Student: A tyrosine sits among the lysine-rich strands of this site on 50S ribosomal protein L38E, and a 92-residue minibinder lays its first helix across it.

The target is: MPKEVKTVEEFLEAAKRASECRVKKSYVYVKTENGVEKRPILKVKARTRRYLYTLKFEDYEKGLEFAKQLKDMVAKGEVCGGNLVVLDKDVEQQLS

The starting binder is: HFRERNLELVAQIMNAAQQMVDRLEDGGGDAERAARNYERQIYALFGRLSDAFFPIVAAEMEPLEIEARRNALAGRMVRNILREVRRKVAAQ

This is the structural model for those sequences.
Amino acid sequence: MPKEVKTVEEFLEAAKRASECRVKKSYVYVKTENGVEKRPILKVKARTRRYLYTLKFEDYEKGLEFAKQLKDMVAKGEVCGGNLVVLDKDVEQQLS
Amino acid sequence: HFRERNLELVAQIMNAAQQMVDRLEDGGGDAERAARNYERQIYALFGRLSDAFFPIVAAEMEPLEIEARRNALAGRMVRNILREVRRKVAAQ
């Protein structure tokens, strides 16, 4: 069951209990003076037994900065059960 | 004013469609039920868009014809959105 968290701290607490984490690009559409603008966002997700905890970054570049930190923590086995899945090829390249 | 309302409705439709995609990608036992809620929201928003689109034309059309055009537009757009959602989920 999806559950949104609001802060990095809340996400990392969930990630410590998670068996897997995911990074997924999404979008938000915003009305502007000249039309509807499609803006990229980044979501990080932590899969626990009951919940898929989700932290949304409306600033895509800040989301990438956190995702790089998350990747390092996962590689060290500190969170996500050591398992990270990047669901978008362009995001995977940006994290390399 | 009128254009601003239409753009607001378009943004709401596109956001609901994106939320539907995201929800189906997350999965779980209630994913299809949650997606149907977004589908109903999209239908309702398209209905409002049709009304906002035809203010002058609606004054010159029979009520049944207005309803038929609104339903046809909403039906096509929902089918297109659902097709793209299913395609994206199947690709994963």

How do we judge replacements in the binder?

Tutor: Each candidate is made from the best design so far, the baseline, and compared with it. All structures and effects on binding are computed from a model of the interface, not measured.

Student: Does L7Q+M14N+R23L improve affinity?

Tutor: No, predicted affinity is about steady, so the baseline stays. In helix 1, Q7 keeps the leucine's contacts with target K31 and V36 but loses G35. N14 still meets target Y29, and L23 target P2. Binder E25 gains a salt bridge to target K24 while binder D26 leaves P2, so gains and losses may cancel.

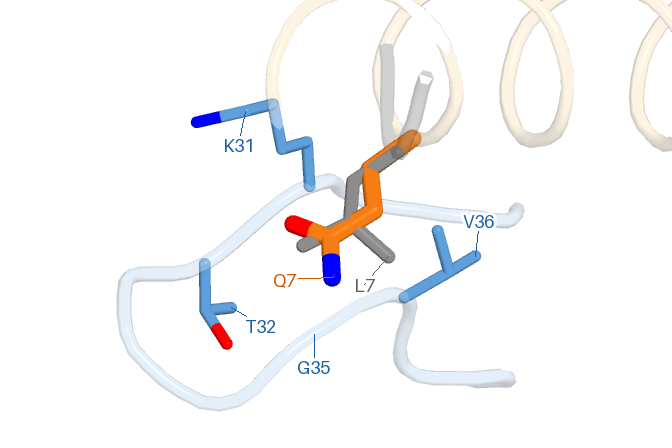
L7Q is shown with the old side chain gray, the new one orange, and target K31, T32, G35 and V36 blue. These views use one predicted model apiece and draw its polar contacts as dashes; the text follows the consensus of the predictions, so the two can differ.

Student: Is K88Q worse at binding than the baseline?

Tutor: No, they're predicted to be comparable, and it isn't kept. Neither lysine nor glutamine makes a lasting target contact from this spot in helix 4.

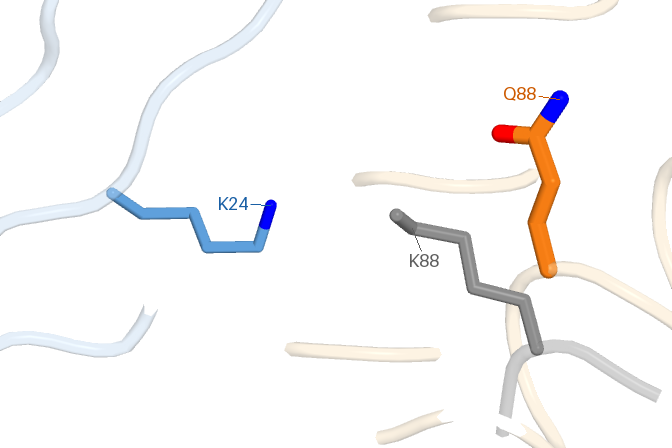
K88Q is shown with target K24.

Student: Is E8P worth synthesizing for tighter binding?

Tutor: No, it's predicted to bind worse. Binder E8 rests against target K31, whereas proline only grazes it, and binder E4 loses its salt bridge to that lysine. Proline lacks a backbone amide hydrogen and may distort helix 1.

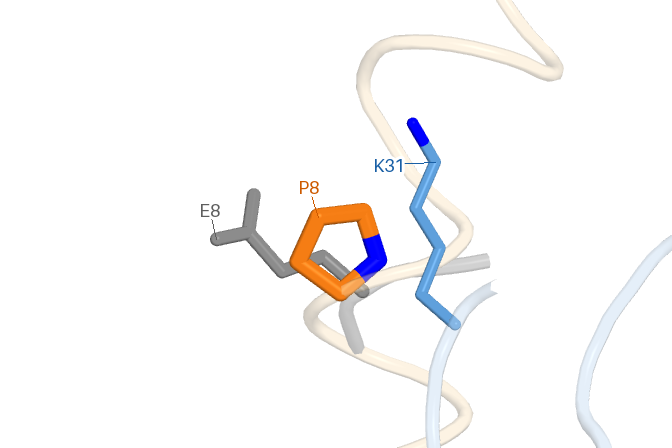
E8P is shown with target K31.

Student: Can you tell me whether D22Q improves affinity?

Tutor: Yes, predicted affinity improves, and this becomes the baseline. In helix 1, D22 has a hydrogen bond to target S26 and a salt bridge to target K43. Neutral glutamine only brushes those residues and target K24, K25 and K45. Binder A11 shifts from target V36 to Y29, and binder D26 leaves target P2. These contacts don't readily explain the gain.

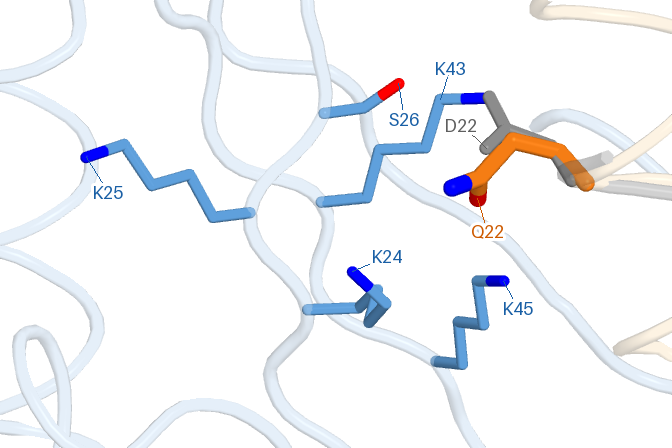
D22Q is shown with target K24, K25, S26, K43 and K45.

Student: Does L7M bind worse than this baseline?

Tutor: Yes, far worse in the prediction. Binder L7 nestles against target K31, G35 and V36, but with methionine the binder can't be placed reliably. Both are hydrophobic, so leucine's branched shape may be what matters.

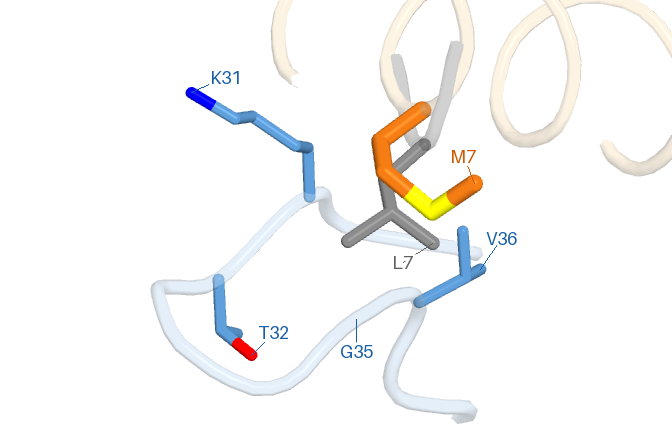
L7M is shown with target K31, T32, G35 and V36.

Student: Would E8D+P63D+L73R be worth making?

Tutor: Probably not; predicted binding looks unchanged. D8 skims target K31, as E8 does in this baseline. In helix 3, D63 forms a salt bridge to target K38 where proline had no stable contact, while position 73 in helix 4 stays unengaged. The added ion pair brings no evident benefit in this combination.

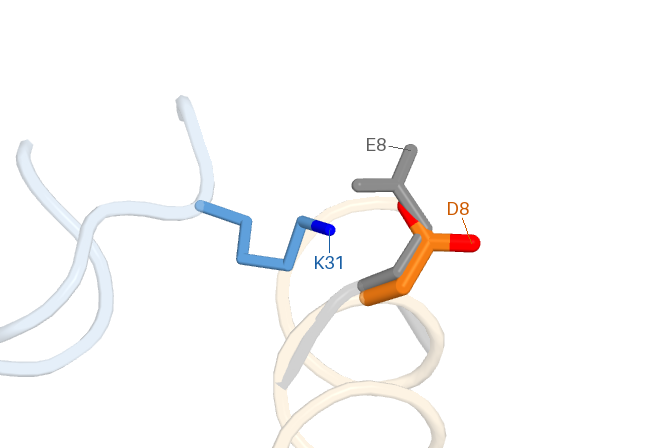
E8D is shown with target K31.

Student: Does N80D raise affinity?

Tutor: No, predicted affinity drops sharply, and no dependable binding arrangement emerges. Binder N80 in helix 4 has no regular target partner, so contacts don't explain this. The new charge might disturb the binder's own fold.

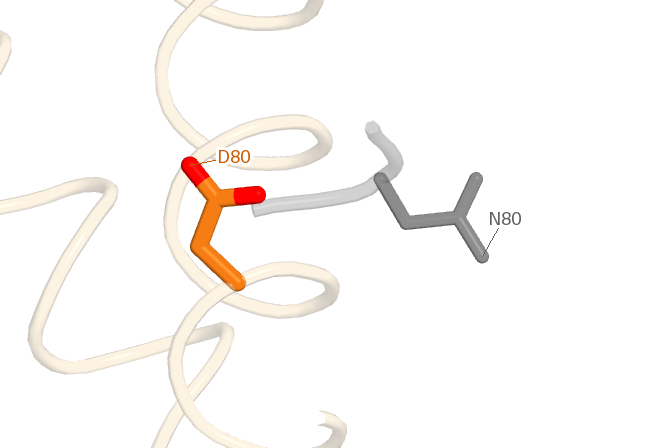
The N80D variant is laid onto the earlier design's pose, with no target residue close enough to draw.

Student: Is L7E a weaker binder than the baseline?

Tutor: Yes, it's predicted to be far weaker, with no trustworthy placement on the target. Although target K31 is positive, leucine also covers target G35 and V36, a patch that probably suits a carboxylate poorly.

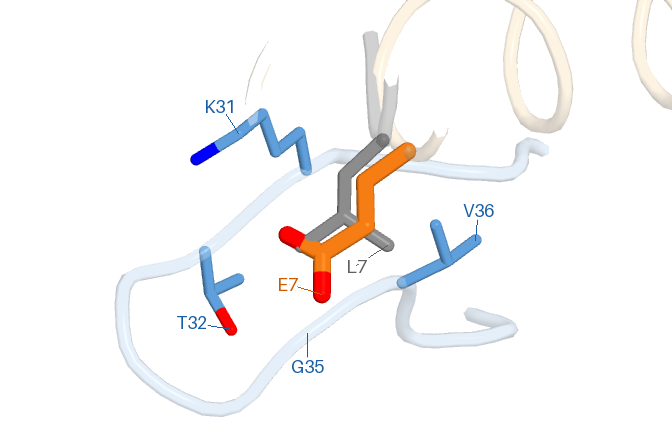
L7E is shown with target K31, T32, G35 and V36.

Student: Should I synthesize E8Q for tighter binding?

Tutor: Probably not; modelled binding is about the same. Glutamine touches target K31 as lightly as glutamate does, suggesting that this baseline doesn't need the charge at binder position 8.

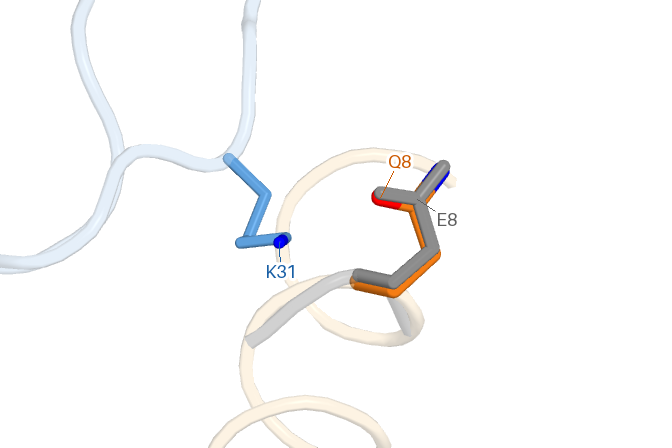
E8Q is shown with target K31.

Student: Does E4A improve affinity?

Tutor: No, predicted affinity falls steeply, and the binder's placement becomes uncertain. E4, early in helix 1, only grazes target K31 in this baseline, so direct contact hardly explains so large a loss. Its salt bridge in the starting design suggests that attraction to that lysine still matters.

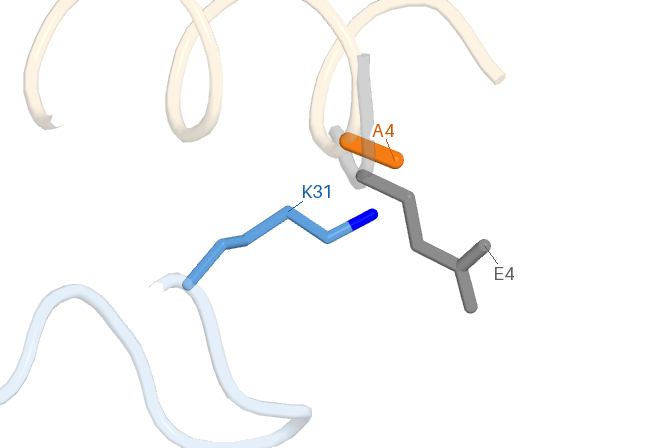
E4A is shown with target K31.

Student: Is E8D+Q22D+R48Q worse than the baseline?

Tutor: No, it's predicted to bind better, and all three replacements enter the baseline. D8 settles against target K31, which E8 was only skimming. Restored D22 trades glutamine's light touches for the hydrogen bond to target S26 and salt bridge to target K43. Position 48 in helix 2 has no persistent contact either way, though shedding a positive charge may suit this lysine-rich site. Binder A11 regains target V36, and binder E25 pairs with target K24. No single replacement can take the credit.

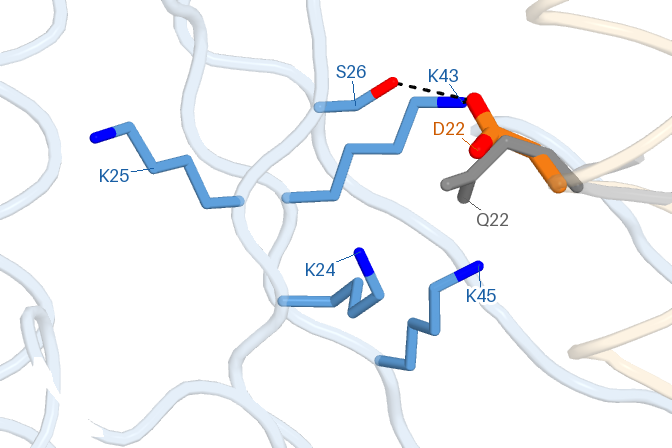
Q22D is shown with target K24, K25, S26, K43 and K45.

Student: Is E4M+L7F+M14I worth synthesizing?

Tutor: No, it's expected to bind far worse. M4 lies against target K31, T32 and E33 but can't form glutamate's salt bridge. The bulkier F7 meets target N34 and G35, giving up K31 and V36, while I14 keeps target Y29. Binder A11 loses Y29, and binder E25 its bridge to target K24. I suspect positions 4 and 7, given their single replacements, but the effects aren't separated here.

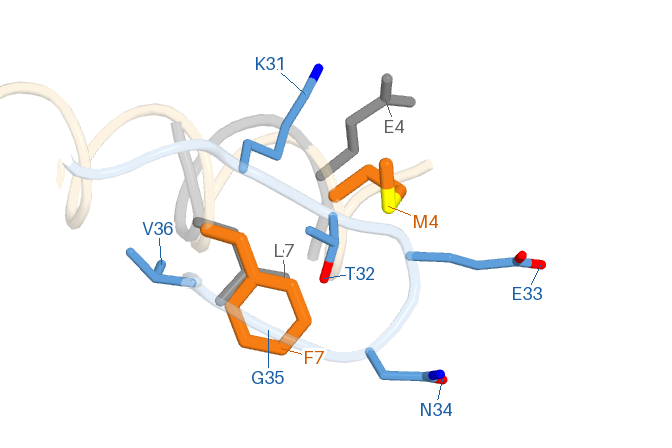
L7F and E4M are shown with target K31, T32, E33, N34, G35 and V36.

Student: Would A35V+F53Y+E60H increase affinity?

Tutor: No, computed affinity holds about level, so the baseline stands. Binder positions 35 in helix 2 and 53 in helix 3 remain unengaged. Also in helix 3, E60 lightly touches target Y29, V36 and K38, whereas histidine sits against Y29 and V36 and hydrogen-bonds to the V36 backbone. Closer contact doesn't yield an overall gain here.

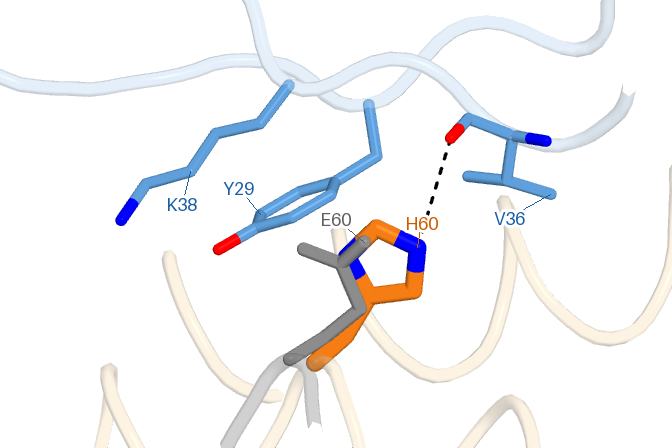
E60H is shown with target Y29, V36 and K38.

Student: Does M14Y bind less well than the baseline?

Tutor: No, they're comparable in the prediction, and methionine stays. The aromatic ring keeps target Y29 and also reaches target V36. Binder E60 gains contact with Y29 and a salt bridge to target K38, and binder E67 pairs with target K24, but binder A11 loses Y29. Position 14 seems tolerant.

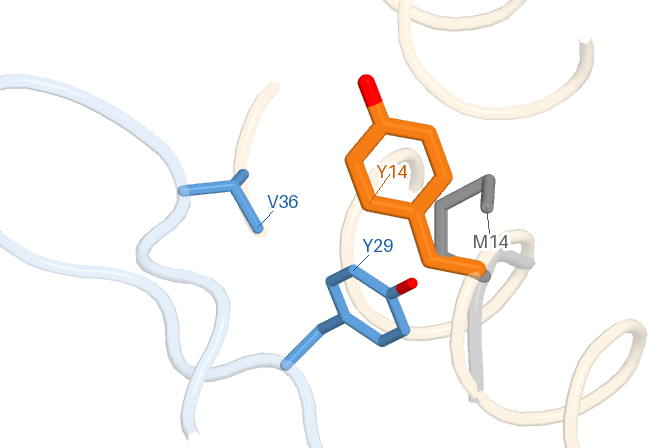
M14Y is shown with target Y29 and V36.

Student: If I want tighter binding, is E4L worth making?

Tutor: No, predicted binding is far worse. Leucine gives up the salt bridge to target K31 and scarcely reaches it. Binder D8, A11 and E25 also lose their contacts with target K31, Y29 and K24, respectively. As with alanine and methionine, a nonpolar side chain seems a poor substitute for this carboxylate.

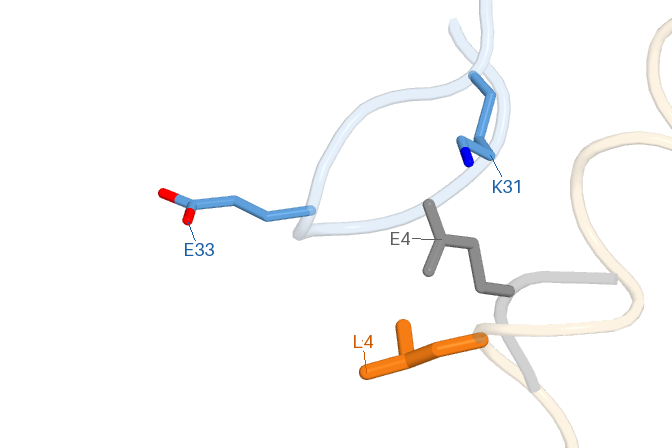
E4L is shown with target K31 and E33.

Student: Does E60D improve affinity?

Tutor: No, predicted affinity drops greatly. Aspartate keeps the charge but is one carbon shorter, and the light contacts with target Y29, V36 and K38 disappear. Binder E25 loses its bridge to target K24. Binder R70 loses a hydrogen bond to the backbone of target L87, though it also escapes the like charge of K24. Since histidine is tolerated in a combined candidate, reach may matter more than charge.

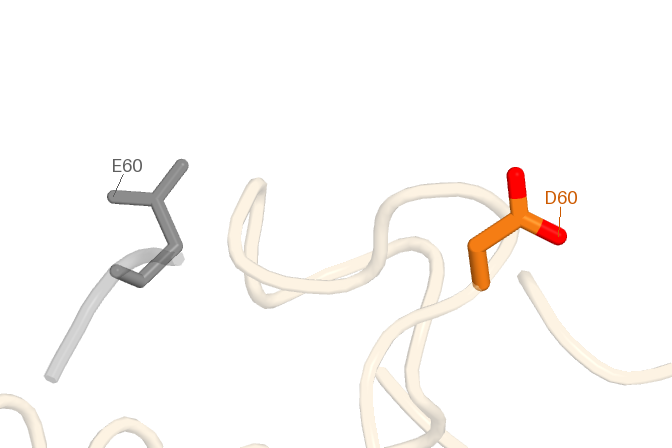
E60D is shown with the old binder laid onto the new pose and no target residue close enough to draw.

Student: Which design is best overall?

Tutor: The baseline set by E8D+Q22D+R48Q, which is predicted to bind far better than the start. Because position 22 returns to aspartate, its net change is just E8D+R48Q.

Its sequence is: HFRERNLDLVAQIMNAAQQMVDRLEDGGGDAERAARNYERQIYALFGQLSDAFFPIVAAEMEPLEIEARRNALAGRMVRNILREVRRKVAAQ

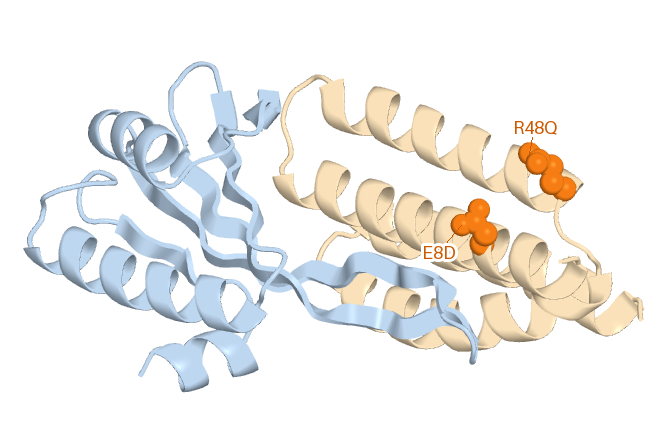
The final complex is shown with the target pale blue, the binder pale orange, and the side chains changed by E8D+R48Q as orange spheres.

Student: So what does this target want from a binder?

Tutor: The predictions favor a helix that combines fitted nonpolar contacts with acidic side chains facing the lysines. At one end, they favor binder E4 and D8 beside target K31, and leucine at 7 against target K31, G35 and V36. Binder V10, A11 and the more adaptable position 14 cover target V36 and Y29. Binder N15 hydrogen-bonds to the Y29 backbone, and binder Q18 to target S26. Farther along, binder D22, E25 and D26 pair with target K43, K24 and K45, though glutamine also serves at 22.

In the binder, they disfavor nonpolar residues at 4, methionine or glutamate at 7, proline at 8, and aspartate at 60 or 80. They also suggest caution about reading contacts alone: new ones often bring no predicted gain, while a residue that hardly meets the target can be costly to replace.